Scientist: The target is a bacterial NIF system FeS cluster assembly NifU C-terminal domain-containing protein: MSDQSIPERINIILQEIRPFLLEDGGDVEFVNYEVDTNVAEIRLLGACKTCPMQLMTLRGGIERFILAGIPEIKRVESVR

The starting nanobody is: QVQLQESGGGLVQAGGSLRLSCAASRSVKIILRANWYRQPPGMQRELVATIVVDLRVEYADSVKGRFTISRDRARNTVYLQMNSLKPEDTGVYYCNALLVLKSLTELGDYWGQGTQVTVSS

Co-folded model of the target and the binder:
């Protein structure tokens, strides 16, 4: 019944977010989930602004969204 | 501003059904998590059902098998279908939701005003 893996659940949440990012010329993808630390890794794509501070703000918003949906996760990191 | 509006309450005979609606304003982009609470006369508010996007649905033991929570993305609305109603289901039902407005950094927790459900025997 509840046999969705954490990566599968992350992708369900990212699918909710993606249309929102696509409107602004951006996108997001799942990269990895580290079981030992409970850290999810995502990659921000496209025109999601190149300024490091703006990327950190967007990562923080996505993190809050993911953590609200999947309480097992401790952090979300952006890579690249 | 952002508002949640409950509707669908009323008076119903025991064994009957009602469907409650919780409509979010048009400015809402995502309903991430929604809860239905109820407050029976003279008692504290209690959680009845929870929905988190397409991830999970949870129910209080007292309503399992009788109540169903669902979400309609197109209408920005969350529903509570209540079947096999009992007098002990009487109370004011409140919608509570974690919403994403115009920005992913703009998450907020909002409450509706409540809708009365009265189940007569």
């Amino acid at each position: 019944m509840s046999d969705q893996s954490i990566p599968e659940r992350i992708n369900i949440i990212l699918q909710e977010i993606r249309p929102f990012l696509l409107e602004d010329g951006g996108d997001v993808e799942f990269v990895n989930y580290e079981v030992d630390t409970n850290v999810a890794e995502i990659r921000l794509l496209g025109a999601c602004k190149t300024c490091p501070m703006q990327l950190m703000t967007l990562r923080g918003g996505i993190e809050r969204f993911i953590l609200a949906g999947i309480p097992e996760i401790k952090r979300v990191e952006s890579v690249r | 501003q952002v508002q949640l509006q409950e509707s669908g309450g009323g008076l119903v005979q025991a064994g009957g059904s009602l469907r409650l609606s919780c409509a979010a304003s048009r400015s809402v982009k995502i309903i991430l998590r929604a809860n239905w609470y109820r407050q029976p006369p003279g008692m504290q508010r209690e959680l009845v059902a929870t929905i988190v996007v397409d991830l999970r649905v949870e129910y209080a033991d007292s309503v399992k098998g009788r109540f169903t929570i669902s979400r309609d993305r197109a209408r920005n609305t969350v529903y509570l279908q209540m079947n096999s109603l009992k007098p002990e289901d009487t109370g004011v039902y409140y919608c509570n939701a974690l919403l994403v407005l115009k920005s992913l950094t703009e998450l907020g927790d909002y409450w509706g005003q409540g809708t009365q459900v009265t189940v007569s025997s």

Colleague: All structures and binding outcomes here are computed predictions, with no experimental test behind them.

Scientist: Numbering each chain sequentially, the first trial is Leu32Asn in the nanobody's CDR1. What happens?

Colleague: The score is about level, so the starting design remains the current lead. Leucine rests against target Phe65 and Ala68. Asparagine loses Ala68 but still touches Phe65 and hydrogen-bonds to its backbone, which may compensate.

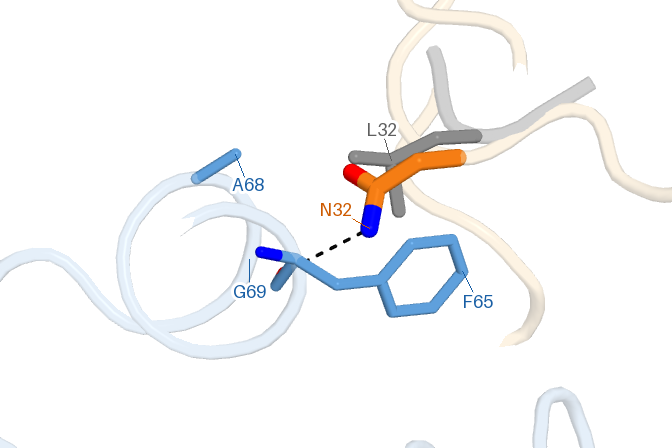
Leu32Asn near target Phe65, Ala68 and Gly69, with the old side chain gray, the new one orange and target residues blue. These views use one predicted model apiece and draw its polar contacts as dashes; the text goes by what most predictions agree on, which may be fewer bonds.

Scientist: What about Leu32Asp, Arg56His and Lys102Ile, one in each CDR?

Colleague: That design is far less likely to bind, by the model, and is dropped. Previously Leu32 met target Phe65 and Ala68, Arg56 hydrogen-bonded to the target's Gly69 backbone, and Lys102 had no stable partner. The variant cannot be placed reliably. A charge beside nonpolar residues could be costly, but no substitution is isolated.

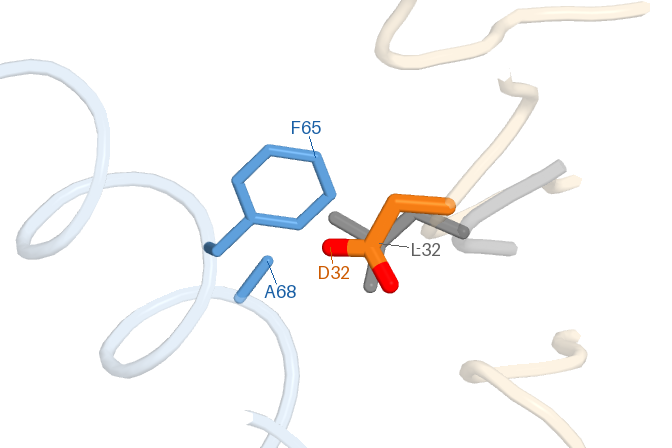
Leu32Asp beside target Phe65 and Ala68.

Scientist: And Leu55Val in CDR2?

Colleague: It is superior by the score and becomes the current lead. Valine keeps leucine's target partners: Arg9, Ile12, Ile13 and Gly69. Binder Arg33 and Val52 gain target Ala68, and Val52 reaches Phe65, while binder Ile30 and Val100 leave Phe65 and Arg56 loses its bond to Gly69. The shorter side chain may let the loops settle differently.

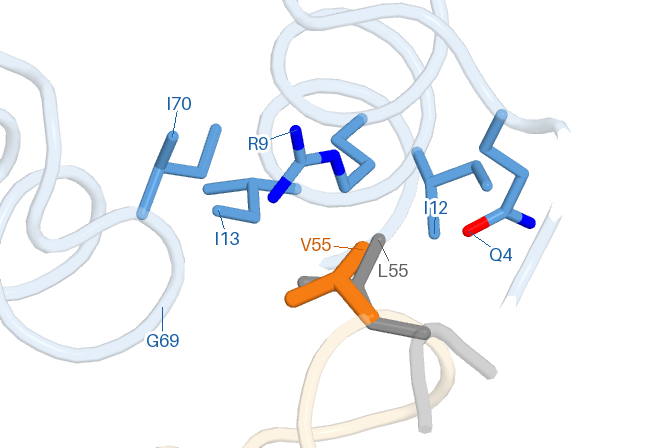
Leu55Val among target Arg9, Ile12, Ile13 and Gly69.

Scientist: How does Asp109Glu in CDR3 fare?

Colleague: By the model, it is about as likely to bind, so Asp109 stays. Aspartate forms a salt bridge with target Arg64, whereas the longer glutamate only grazes it. That bridge seems to contribute little.

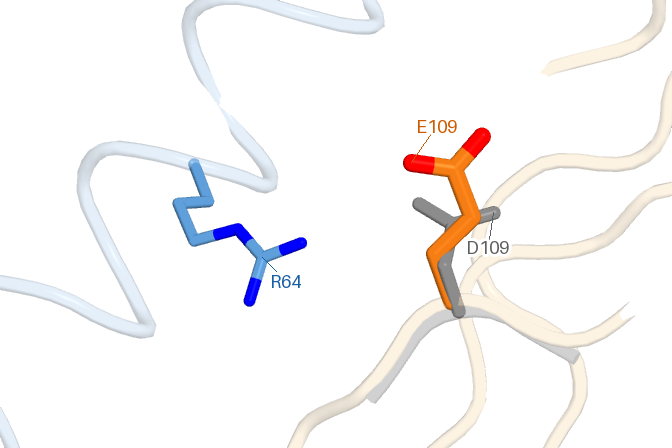
Asp109Glu next to target Arg64.

Scientist: What does Lys29Arg do in CDR1?

Colleague: It makes binding more likely, by the model, and is carried forward. Both residues lie against target Phe20 and form a salt bridge with Glu23. Arginine's flat, charged end may better suit a ring beside a carboxylate, and binder Val100 now reaches Phe20 too.

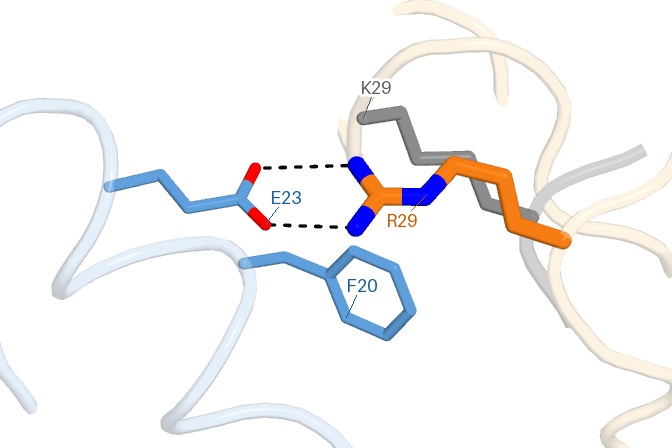
Lys29Arg with target Phe20 and Glu23.

Scientist: Suppose Arg29Lys comes with Val53Ile in CDR2 and Leu104Gly in CDR3?

Colleague: The combination is inferior by the score and is not kept. Lysine retains arginine's contacts, and isoleucine adds target Ile13 to valine's Glu16 and Phe65. Glycine gives up leucine's packing against target Ile17, Phe20, Leu21 and Leu58, merely brushing Phe20 and Asp24. Both that loss and undoing the previous substitution could contribute.

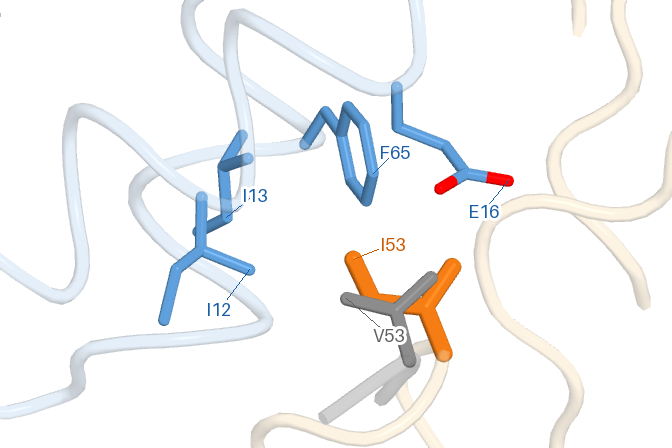
Val53Ile near target Ile13, Glu16 and Phe65.

Scientist: What follows from Leu107Thr in CDR3?

Colleague: Binding is much less likely, by the model, so leucine stays. It lies against target Gly61 and Arg64, while threonine offers only a hydrogen bond to Arg64. Binder Val52 also loses target Phe65. In this design, the polar bond apparently cannot replace the lost packing.

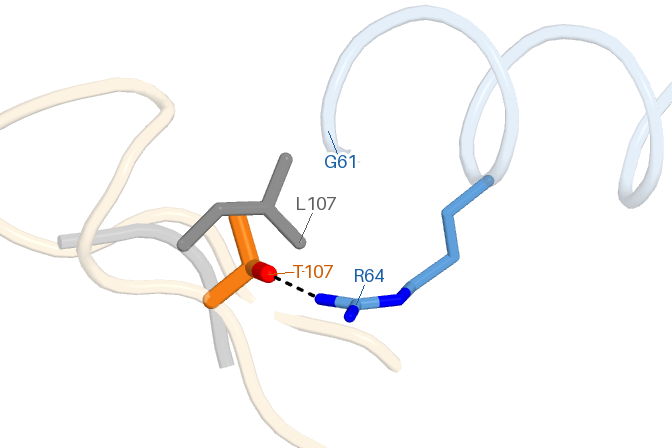
Leu107Thr beside target Gly61 and Arg64.

Scientist: And Leu104Ile, in the same loop?

Colleague: By the score it is inferior, and the current lead stands. Isoleucine keeps target Ile17 and Phe20 but trades Leu21 and Leu58 for Gly61 and Phe65. Binder Ile30 and Val100 gain Phe65 as Val52 and Val53 lose it, and Arg33 leaves target Ala68. Moving the side chain's branch may disturb the surrounding fit.

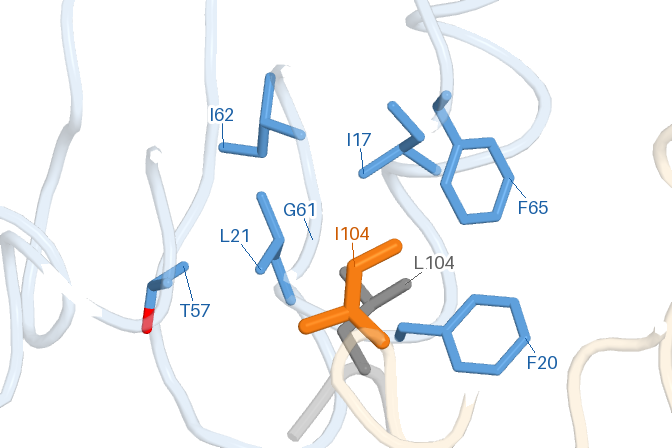
Leu104Ile among target Ile17, Phe20, Leu21, Gly61 and Phe65.

Scientist: How about Leu32Tyr, Val53Phe and Glu106Asp, across the three CDRs?

Colleague: Together they are superior by the score, and all enter the current lead. Phe53 adds target Ile13 and Ile17 to valine's Glu16 and Phe65. Tyr32 touches Phe65 as leucine did, and neither residue at binder position 106 has a lasting contact. Elsewhere, binder Val100 and Leu104 gain Phe65 while Val52 loses it, and Leu104 leaves target Leu58. The Phe53 ring plausibly fills a hydrophobic patch, though this trial cannot assign credit.

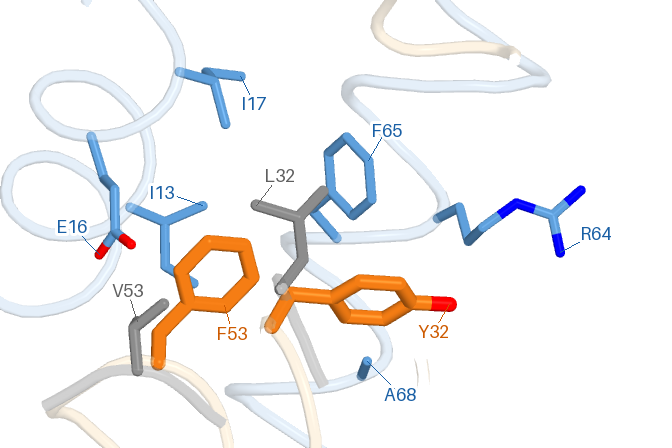
Val53Phe and Leu32Tyr with target Ile13, Glu16, Ile17 and Phe65.

Scientist: What is the effect of Arg56Val in CDR2?

Colleague: The variant is less likely to bind, by the model, and is set aside. Arginine now hydrogen-bonds to the target's Ala68 backbone and rests on Gly69 and Pro71. Valine keeps only Gly69, probably because its side chain is short and cannot donate a hydrogen bond.

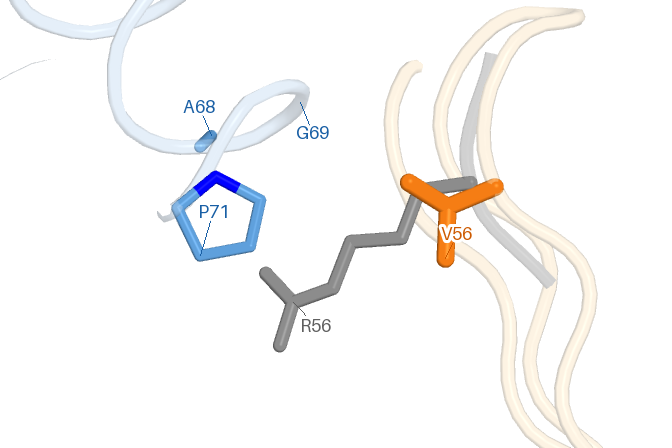
Arg56Val near target Ala68, Gly69 and Pro71.

Scientist: What does Leu104Ile do in the current lead?

Colleague: The score hardly moves, and leucine is retained. Isoleucine keeps target Phe20 and Phe65 while exchanging Ile17 and Leu21 for Gly61. Binder Phe53 also covers Ile17 in the current lead, which might explain why the earlier penalty disappears.

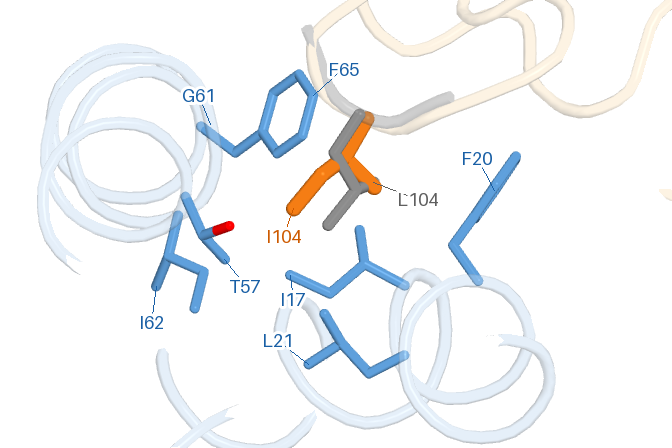
Leu104Ile with target Ile17, Phe20, Leu21, Gly61 and Phe65.

Scientist: And Leu107Thr on this background?

Colleague: It is about equally likely to bind, by the model, so the current lead is unchanged. Leucine here contacts target Arg64 and Phe65, and threonine keeps both while hydrogen-bonding to Arg64. This time the packing survives, which may be why threonine is tolerated.

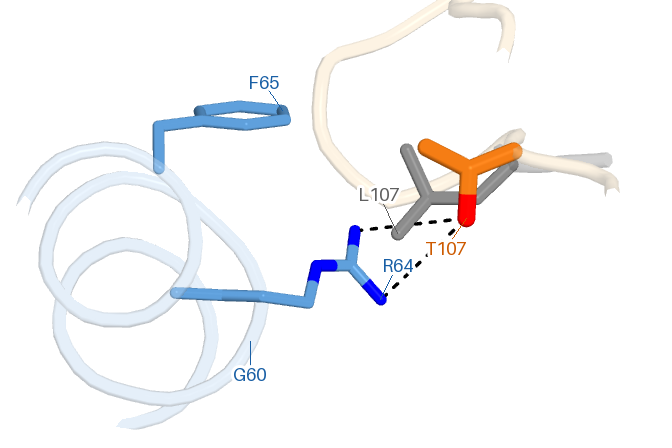
Leu107Thr near target Gly60, Arg64 and Phe65.

Scientist: What about Arg29Tyr and Arg56Lys, with Leu101Tyr in CDR3?

Colleague: That set is far inferior by the score and is discarded. Tyr29 keeps target Phe20, but the salt bridge to Glu23 becomes a hydrogen bond. Lys56 loses the backbone bond and only skims target Met1, Ala68, Gly69 and Pro71. Leu101 had little contact with Phe20, and Tyr101 has no steady partner. Losing the arginines is a plausible cause, but the effects cannot be separated.

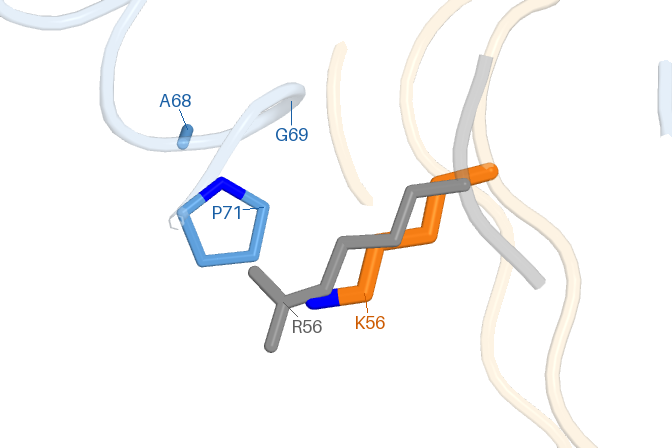
Arg56Lys beside target Ala68, Gly69 and Pro71.

Scientist: And Arg29Ile with Lys102Leu and Leu107Gln in CDR3?

Colleague: By the model, binding is less likely, so none is adopted. Ile29 touches target Phe20 but cannot pair with Glu23, and Gln107 keeps target Phe65 but loses Arg64. Leu102 lacks lysine's faint contact with Phe20, which binder Val100 also leaves. The missing charge pair and reduced packing may both matter.

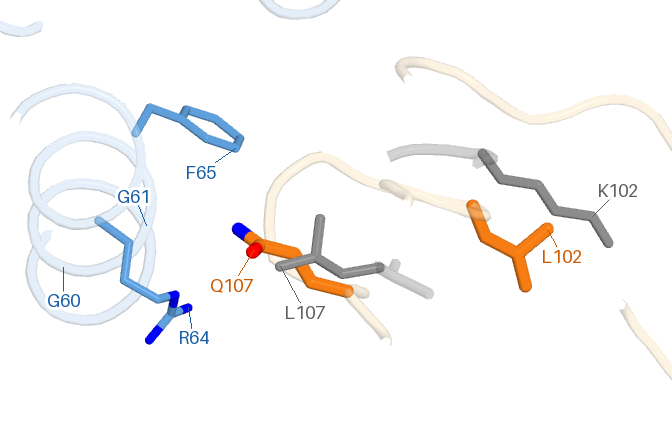
Leu107Gln and Lys102Leu with target Gly60, Gly61, Arg64 and Phe65.

Scientist: How does Phe53Leu in CDR2 do alone?

Colleague: It is inferior by the score, by a wide margin, so phenylalanine stays. Leucine holds target Ile13 and Glu16 but loses Ile17 and Phe65. Binder Val52 also leaves target Ala68 and Gly69, and new hydrogen bonds from Tyr32 to the target backbone apparently do not compensate. This supports a role for the ring.

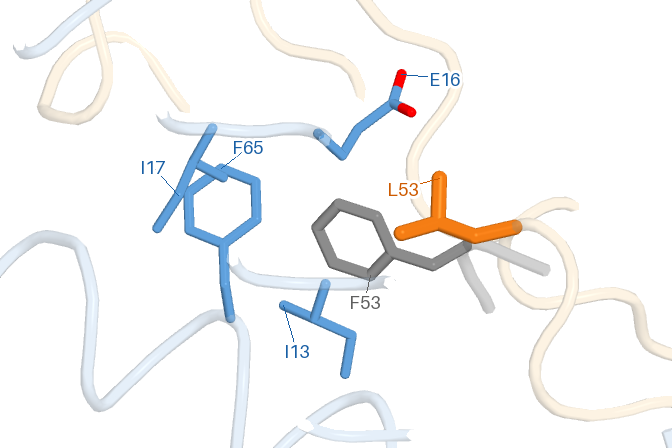
Phe53Leu among target Ile13, Glu16, Ile17 and Phe65.

Scientist: And Phe53Gly?

Colleague: It is less likely to bind, by the model, and the current lead holds. Glycine loses the ring's packing and scarcely reaches target Glu16, while binder Tyr32, Leu104 and Thr105 pick up contacts. The penalty is smaller than with leucine, which the contacts do not clearly explain.

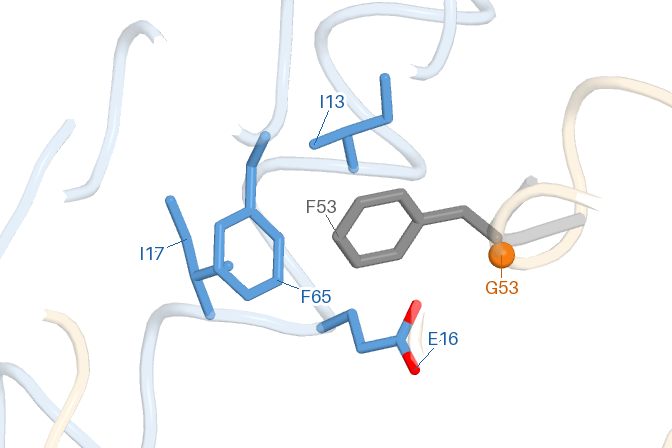
Phe53Gly with target Ile13, Glu16, Ile17 and Phe65.

Scientist: Which design is best overall?

Colleague: The one carrying Lys29Arg, Leu32Tyr, Val53Phe, Leu55Val and Glu106Asp. By the model, it is far more likely to bind than the starting nanobody, and its interface is confidently predicted.

Its sequence is: QVQLQESGGGLVQAGGSLRLSCAASRSVRIIYRANWYRQPPGMQRELVATIVFDVRVEYADSVKGRFTISRDRARNTVYLQMNSLKPEDTGVYYCNALLVLKSLTDLGDYWGQGTQVTVSS

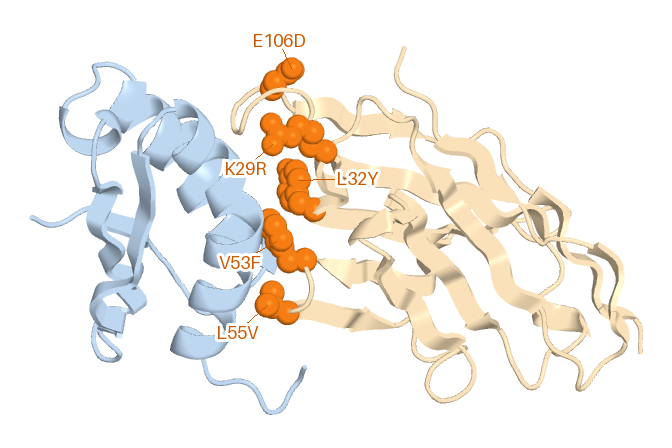
The final complex, with the target pale blue, the binder pale orange and side chains that differ from the start as orange spheres.

Scientist: What does this target want from a binder?

Colleague: The predictions favor hydrophobic cover over the target's helices, especially Ile13, Ile17, Phe20 and Phe65. On the binder, that means phenylalanine at 53, compact valine at 55, and leucine at 104 and 107, supported by Tyr32 and Val100. They also favor arginine at 29, for target Phe20 and Glu23, and at 56, for the target's Ala68 backbone. Framework Arg71 and Arg73 pair with target Glu16, though no trial varies them.

The predictions argue against leucine or glycine at 53 and valine at 56. Aspartate at 32, glycine at 104 and uncharged residues at 29 are suspect, but appear only in combinations. Isoleucine at 104 and threonine at 107 are tolerated in one background and penalized in another, with no predicted gain in either.